# Swapping side chains on a nanobody against a VapC family toxin

The target is a type II toxin-antitoxin system VapC family toxin from a Gemmatimonadota bacterium.

Target sequence: MYLLDTGVVFELRRPEPHPSVVRWIIEAPSDQLFLSAATMGEIQAGIENVRDWDPRSATELEVWLEAVIESGAVLPMDAECFREYARIQHRRPRGVSSVAMIAAAARVHQLTVVTRDGQDFRRLGVACVNPFGL

Starting nanobody, numbered sequentially: QVQLVESGGGLVQPGGSLRLSCVDSRSIIRLHHSNWYRQAPGKERELVAALTKFGLTFYADSVKGRFTISRDNAKNTVYLQMRDLKPEDTAVYYCNLREYDDPDDNPWGQGTQVTVSS

Co-folded model of the target and the binder:
């Protein structure tokens, strides 16, 4: 089962996304694809930046994000996820880390992270796959 | 039991339009991909349009700008609106939700024939 990182979601939203990423997502079984609640937060932060100069585009993005949430694919950060987040963040740079939240969810649910750059996740003991091809 | 029923095909002149429908008896289309494929005689089945479970759409280059995929969750129906049809669009059209890893758990339906001829 797979957990998309935020970078893959942003790639899929581009006007002309990388063909290998598109193929990977379309060919993956739908019941095996998940998103992190941390990714929802990162997307909303981007929407607030857009709202500062284009409120209509921000509203359109929120409609899309609500549809993503309604798909049932978004995993919550529960107590076990935050306990694992704290273990990951021990002796690391201070502040909120979406990478660490995604890694925590992947550890708790035993998911493979789909990411362009798996190095950070592999250092955290998380299995990865790169959909950007070979 | 998975059952998808395609309809709305027919004979149309070049430049014409058709809207294909795909009805899912299980009311689960919002949870899955909703993809349209086509197969011309003697050719391999090819992806035409995808609507991913994340609400994003993708199209084959040969149909981009002419075809539009959409869905109506209340009617459990996926649509393929085809405009500016060309003879090379002649094929049997299939929908599939790509639910599970095992191909036998994602069986193909009968499809709907689209024929574009002058």
């Amino acid at each position: 089962m797979y957990l998309l990182d935020t970078g893959v979601v942003f790639e899929l939203r581009r006007p002309e996304p990388h063909p290998s990423v598109v193929r990977w997502i379309i060919e993956a079984p739908s019941d095996q694809l998940f998103l992190s609640a941390a990714t929802m937060g990162e997307i909303q932060a981007g929407i607030e930046n857009v709202r500062d100069w284009d409120p209509r585009s921000a509203t359109e993005l929120e409609v899309w994000l609500e549809a993503v949430i309604e798909s049932g694919a978004v995993l919550p950060m529960d107590a076990e996820c935050f306990r694992e987040y704290a273990r990951i963040q021990h002796r690391r740079p201070r502040g909120v880390s979406s990478v660490a939240m995604i890694a925590a969810a992947a550890r708790v649910h035993q998911l493979t992270v789909v990411t362009r750059d798996g190095q950070d996740f592999r250092r955290l003991g998380v299995a990865c796959v790169n959909p950007f091809g070979l | 039991q998975v059952q998808l029923v395609e309809s709305g095909g027919g004979l149309v002149q070049p430049g014409g339009s058709l809207r294909l429908s795909c009805v899912d008896s299980r009311s689960i289309i919002r949870l899955h991909h909703s993809n349209w494929y086509r197969q011309a005689p003697g050719k391999e089945r090819e992806l035409v349009a995808a609507l991913t479970k994340f609400g994003l759409t993708f199209y084959a280059d040969s149909v981009k700008g002419r075809f539009t995929i959409s869905r109506d969750n209340a009617k459990n129906t996926v649509y393929l609106q085809m405009r500016d049809l060309k003879p090379e669009d002649t094929a049997v059209y299939y929908c599939n939700l790509r639910e599970y890893d095992d191909p036998d758990d994602n069986p193909w339906g009968q499809g709907t024939q689209v024929t574009v001829s002058s």

Every structure and binding outcome here is a computed prediction, and nothing has been measured.

## Design 1: position 33

H33->F is predicted to be strongly deleterious. In the starting nanobody, our first parent, this CDR1 histidine hydrogen-bonds to the backbone of target I25 and A28. Phenylalanine has no ring nitrogens to do that, which may explain why no reliable pose emerges.

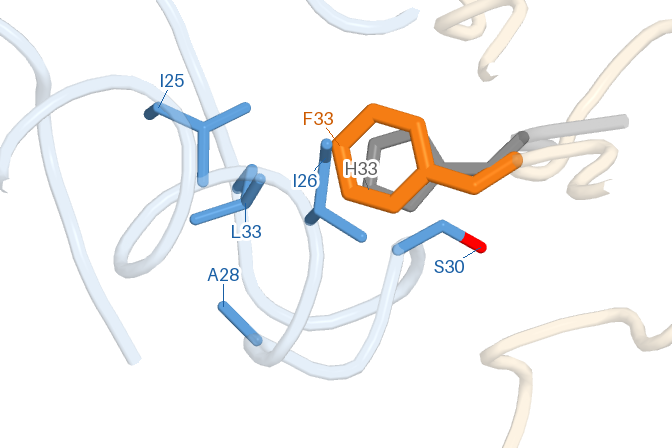
H33->F near target I25, A28 and S30, with the old side chain gray, the new one orange and target residues blue. Each close-up shows one of several predicted models, with close polar atoms joined by dashes; the text goes by what most predictions agree on, which may be fewer bonds.

## Design 2: positions 32, 35 and 53

With H32->N, N35->W and K53->S, predicted binding is greatly reduced. The parent's H32 rests on target S30, N35 grazes target I26, and K53 in CDR2 hydrogen-bonds to the target backbone at S30 and L33. Serine is probably too short for that job, and tryptophan may crowd the interface, but the pose is too uncertain to tell.

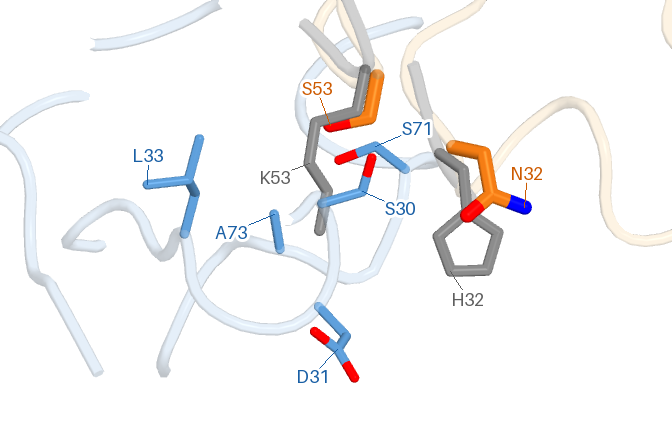
K53->S and H32->N near target S30, D31 and L33.

## Design 3: positions 50, 53 and 99

A50->L, K53->R and E99->H come out far behind in the prediction, again without a dependable pose. Binder A50 lies against target I26, where leucine may not fit. Arginine keeps K53's charge but changes its hydrogen-bonding geometry. E99 binds through its backbone, so its side chain is a less obvious suspect.

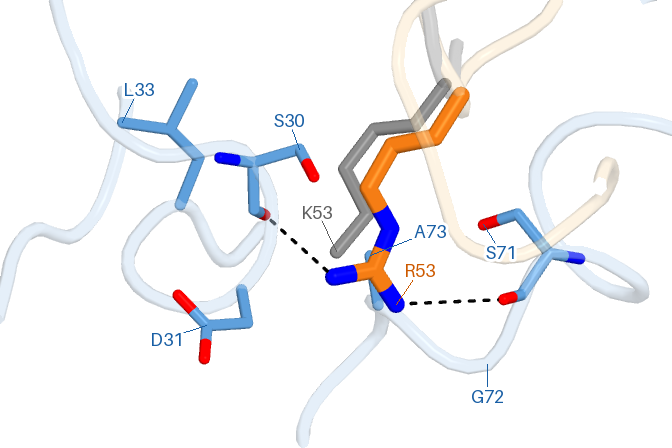
K53->R near target S30, L33 and A73.

## Design 4: positions 30, 54 and 56

The combination R30->Y, F54->N and L56->Y is computed to be highly unfavorable. The parent's R30 hydrogen-bonds to the backbone of target E70, and L56 touches target L12 and R13. F54 in CDR2 sits among target L4, L33, L35, V68 and A73. Polar asparagine seems a poor match for that greasy pocket, though no trustworthy pose is available to check.

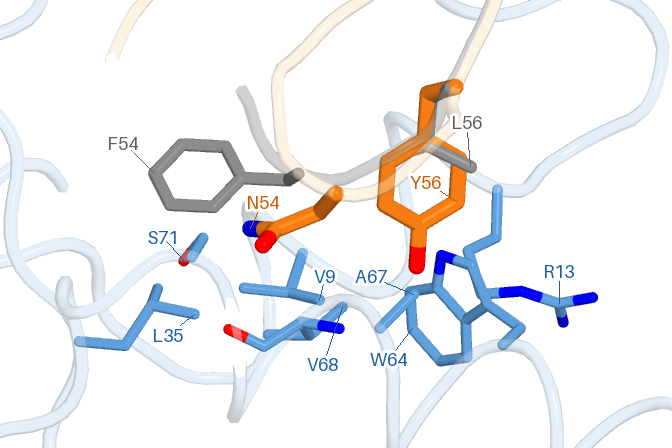
F54->N and L56->Y, overlaid on the parent's pose, near target R13, L35 and V68.

## Design 5: positions 31 and 99

Predicted binding is improved by L31->K with E99->I. Lysine only brushes target S71, where leucine packed. I99 in CDR3 keeps the backbone pairing with target S30 and D31 and adds packing against D31. Removing a negative charge beside that aspartate plausibly helps, although neither swap is tested alone. This becomes the parent.

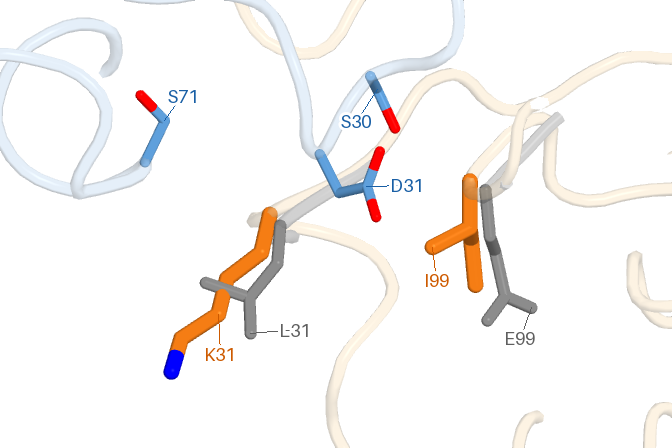
E99->I and L31->K near target S30, D31 and S71.

## Design 6: positions 54 and 98

F54->Y plus R98->K is predicted to be deleterious. The tyrosine gains a hydrogen bond to the backbone of target L33 but loses packing with L4, I25, L33 and A73. In CDR3, lysine lies along target E27 to P29 without arginine's hydrogen bond to the E27 backbone. Either loss could be responsible.

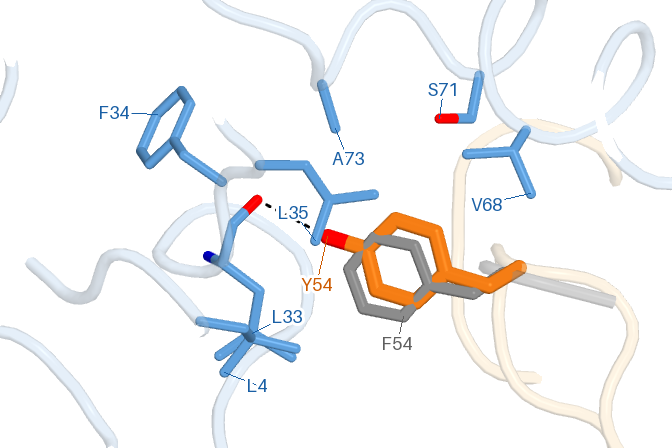
F54->Y near target L4, L33, L35 and V68.

## Design 7: position 58

F58->S comes out ahead in the prediction. The CDR2 phenylalanine packed against V22 and I26 on a target helix, which serine hardly reaches. Meanwhile binder T52 settles onto target I25 and I26, and binder H33 regains a hydrogen bond to the target A28 backbone. Some packing is lost elsewhere, but the smaller residue may let the nanobody seat better. The swap is carried forward.

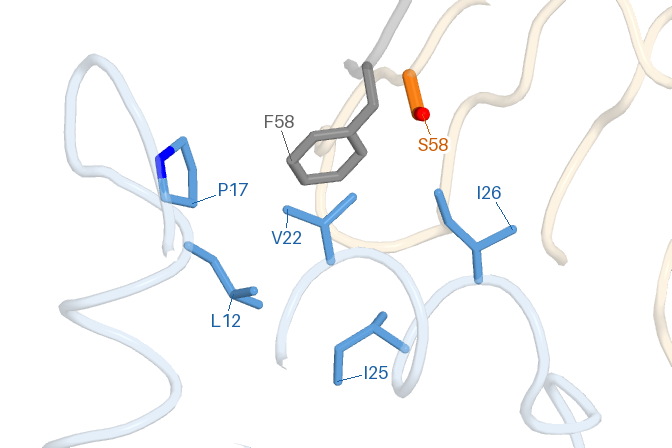
F58->S near target V22, I25 and I26.

## Design 8: positions 56 and 99

L56->M with I99->V is computed to be unfavorable. Methionine adds target L12 and I26 to leucine's contacts with V22 and I25, while valine keeps the backbone pairing. However, binder T52 loses target I26 and binder F54 loses target L12, so methionine may simply be displacing its neighbors.

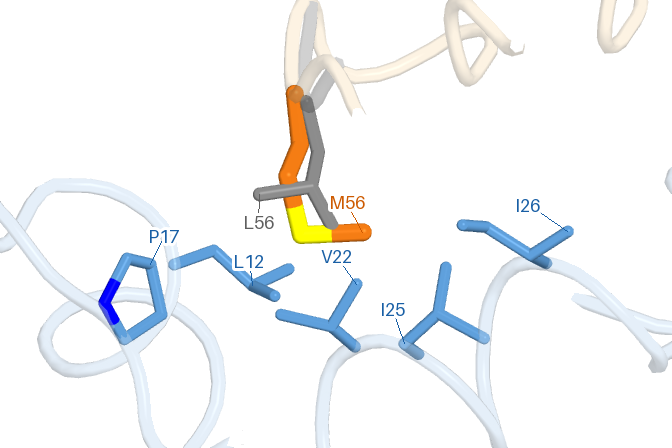
L56->M near target L12, V22, I25 and I26.

## Design 9: positions 31, 52 and 54

Predicted binding is sharply reduced by K31->T, T52->Y and F54->M, and no convincing pose forms. The parent's K31 is peripheral, but T52 sits against target I25 and I26, where tyrosine may be too large. Methionine also replaces the ring in the hydrophobic pocket, so the cause stays open.

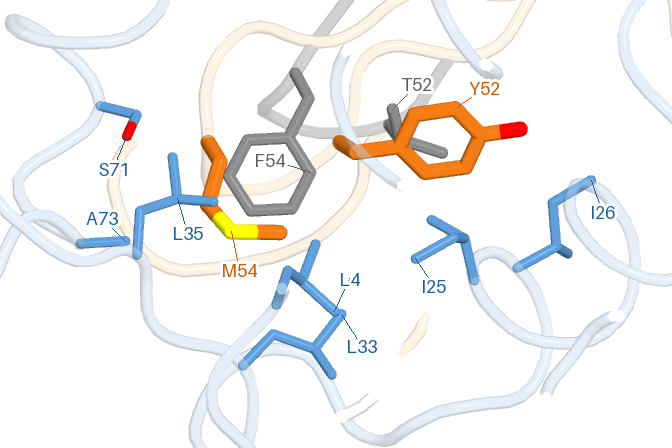
F54->M and T52->Y near target L4, I25, I26 and L35.

## Design 10: positions 29, 101 and 106

Together, I29->L, D101->E and N106->D are predicted to be beneficial. Binder positions 29 and 106 have no consistent target contact before or after. In CDR3, D101 packed against target P29, whereas the longer glutamate hydrogen-bonds to target Q32. That extra reach is a plausible explanation, though not an isolated one. All three swaps join the parent.

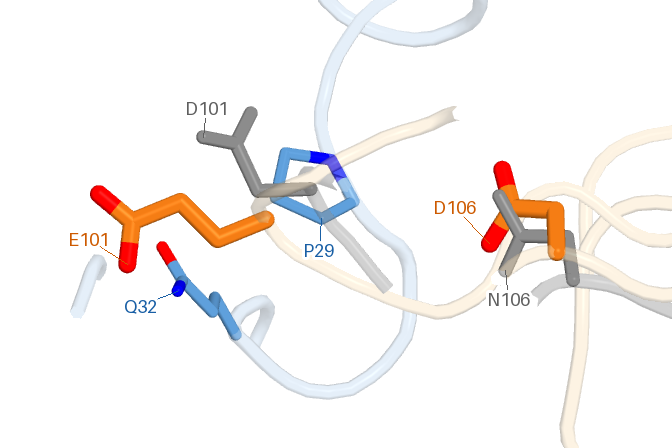
D101->E and N106->D, with target P29 and Q32.

## Design 11: positions 54 and 58

F54->Y and S58->N fall far behind in the prediction. Tyrosine stays in the pocket but loses the backbone hydrogen bond to target W64, and asparagine restores packing against target V22 and I26. Binder H33 also loses its backbone hydrogen bond to target S30, suggesting that added bulk shifts the whole fit.

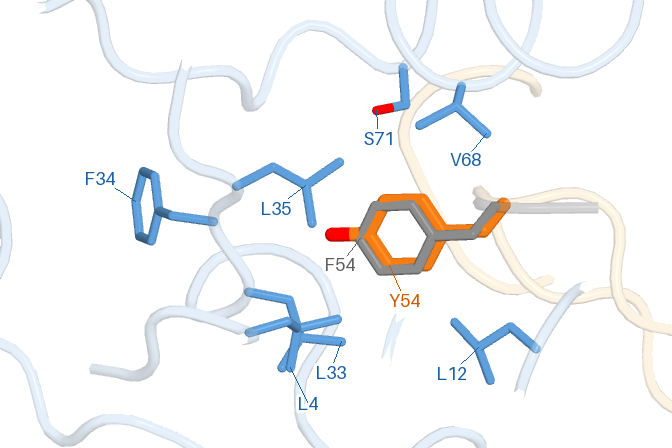
F54->Y near target L4, L12, L33 and L35.

## Design 12: position 30

R30->H is predicted to be neutral. In this parent the CDR1 arginine only skims target E70 and S71, and histidine does the same, so little seems to depend on it. The parent keeps R30.

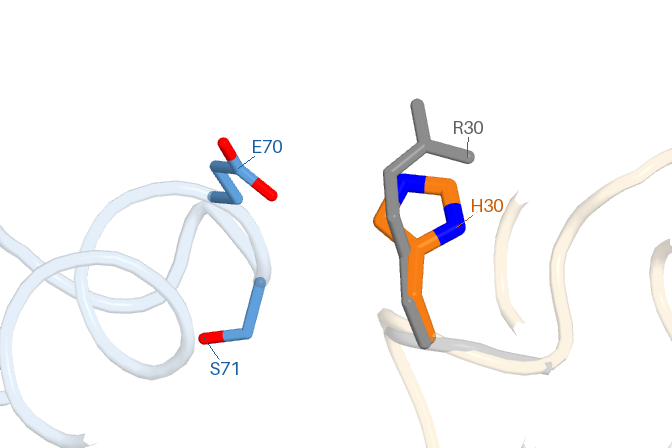
R30->H near target E70 and S71.

## Design 13: position 54

With F54->I, predicted binding is essentially unchanged. Isoleucine keeps the backbone hydrogen bond to target W64 but gives up the ring's packing in the pocket. Binder K53 and L56 pick up target A73 and L12, respectively, which may compensate. The ring thus appears replaceable, though F54 stays.

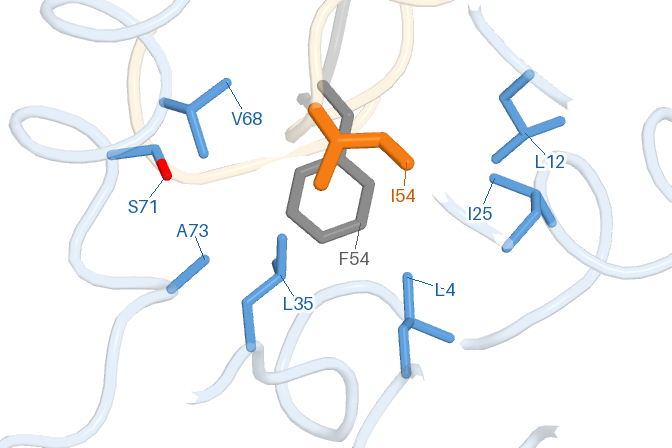
F54->I near target L4, L12, L35 and A73.

## Design 14: positions 56 and 100

L56->D with Y100->P is computed to be very unfavorable, leaving no reliable pose. Aspartate puts a charge where leucine touched hydrophobic target V22. The parent's Y100 has little target contact, but proline could distort the adjacent CDR3 backbone that pairs with target S30 and D31.

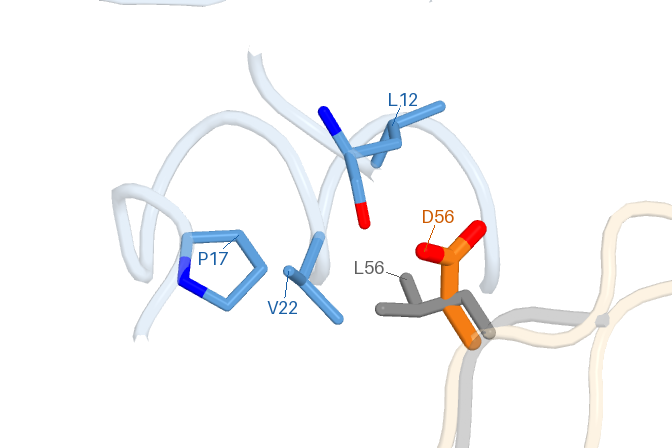
L56->D near target L12, P17 and V22.

## Design 15: positions 52, 98 and 101

Predicted binding is reduced by T52->S, R98->F and E101->L. Serine lacks threonine's methyl group and loosens the contact with target I25 and I26. Phenylalanine and leucine both pack against the target, but they cannot make the side-chain hydrogen bonds to its E27 backbone and Q32. Any of these losses could contribute.

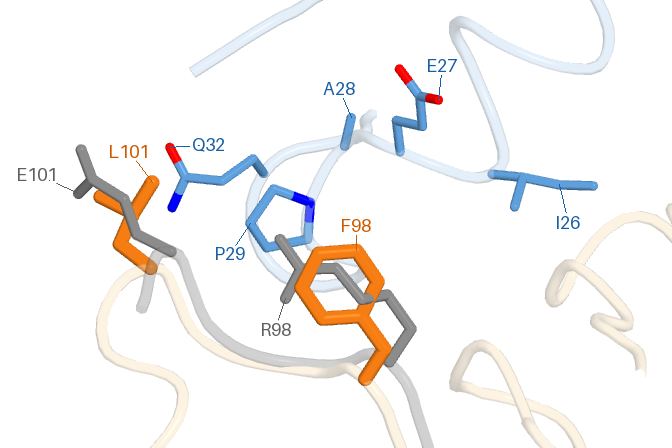
R98->F and E101->L near target E27, P29 and Q32.

## Design 16: positions 54 and 100

F54->Y paired with Y100->W is predicted to be strongly deleterious. Tryptophan gains packing against target D31, but tyrosine loses target L33, A73 and the backbone hydrogen bond to W64. Binder H33 again loses its backbone bond to target S30. Every design containing Y54 trails its parent, which suggests the hydroxyl fits poorly, although it never appears alone.

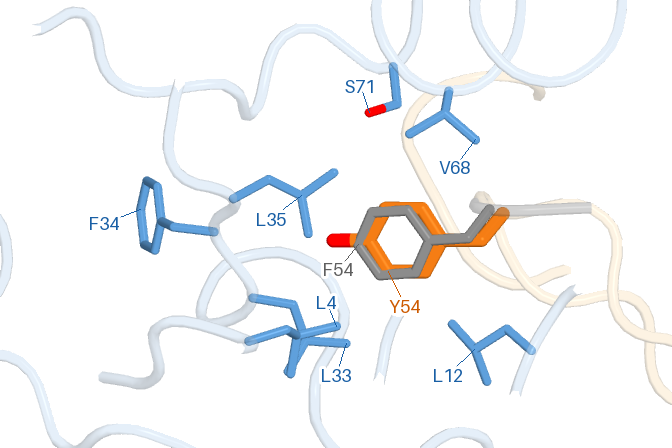
F54->Y near target L4, L12, L33 and L35.

## Design 17: position 98

R98->L comes out behind in the prediction. Leucine preserves the backbone bonds to target S30 and packs against E27 and P29, but the hydrogen bond to the E27 backbone disappears. So does the bond between binder E101 and target Q32. Lysine and phenylalanine also miss the E27 bond, so arginine's long, hydrogen-donating side chain probably matters.

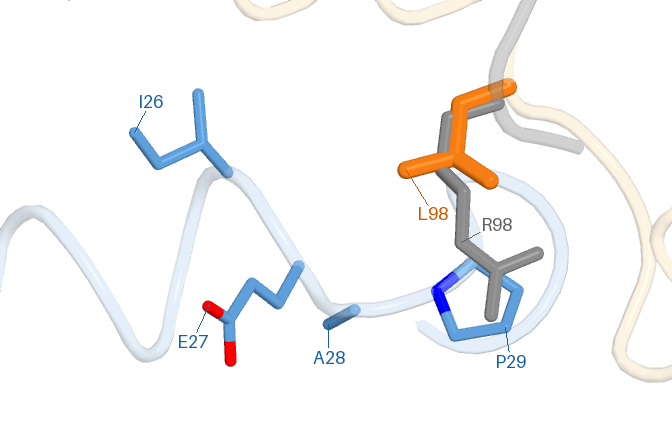
R98->L near target E27, A28 and P29.

## Design 18: positions 32 and 33

With H32->G and H33->Q, predicted binding is much reduced. Glycine gives up H32's hydrogen bond to target S30. Glutamine bonds to the backbone of target I26 instead of I25 and loses packing with I25 and S30. Binder R98 also loses its backbone pairing with S30, so the histidines may help hold CDR3 in register.

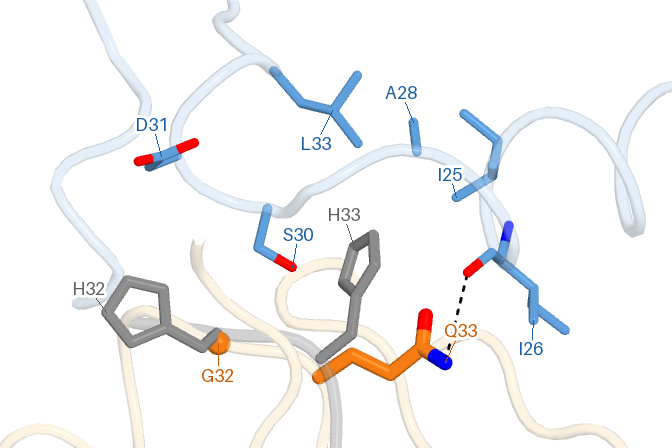
H33->Q and H32->G near target I25, I26 and S30.

## The best design and what the target wants

Design 10 is the best overall, far ahead of the start in the prediction and with a confidently modelled interface. It carries I29->L, L31->K, F58->S, E99->I, D101->E and N106->D.

Final sequence: QVQLVESGGGLVQPGGSLRLSCVDSRSILRKHHSNWYRQAPGKERELVAALTKFGLTSYADSVKGRFTISRDNAKNTVYLQMRDLKPEDTAVYYCNLRIYEDPDDDPWGQGTQVTVSS

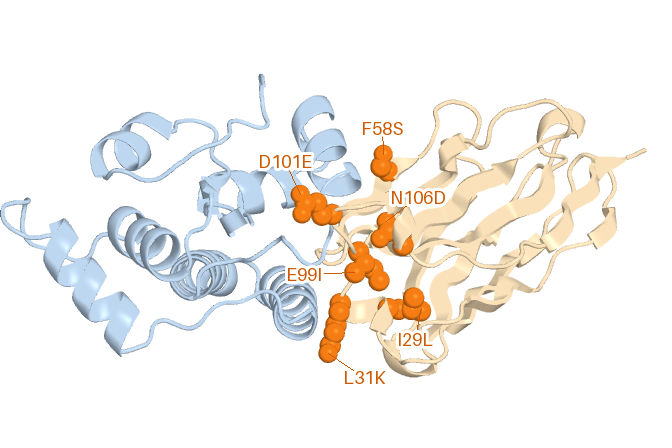
The final complex, with the target pale blue, the binder pale orange and side chains that differ from the start as orange spheres.

The predictions favor a binder that hydrogen-bonds along the target's I25 to L33 stretch, largely to its backbone. That means keeping binder H32, H33, K53 and R98, along with the backbone pairing at 98 and 99. The best design also places uncharged I99 beside target D31 and E101 within reach of target Q32.

Against the target's V22, I25 and I26, the predictions favor modest side chains: binder A50, T52, L56 and S58. At binder 54, facing the pocket around target L4, L12, L33 and L35, nonpolar phenylalanine and isoleucine fare about equally. Binder 30 tolerates histidine.

The clearest things to avoid are phenylalanine at 33 or 58 and leucine at 98, each tested alone. Combined swaps also argue, less firmly, against extra bulk at 50 or 52, tyrosine or asparagine at 54, a negative charge at 56 and proline at 100.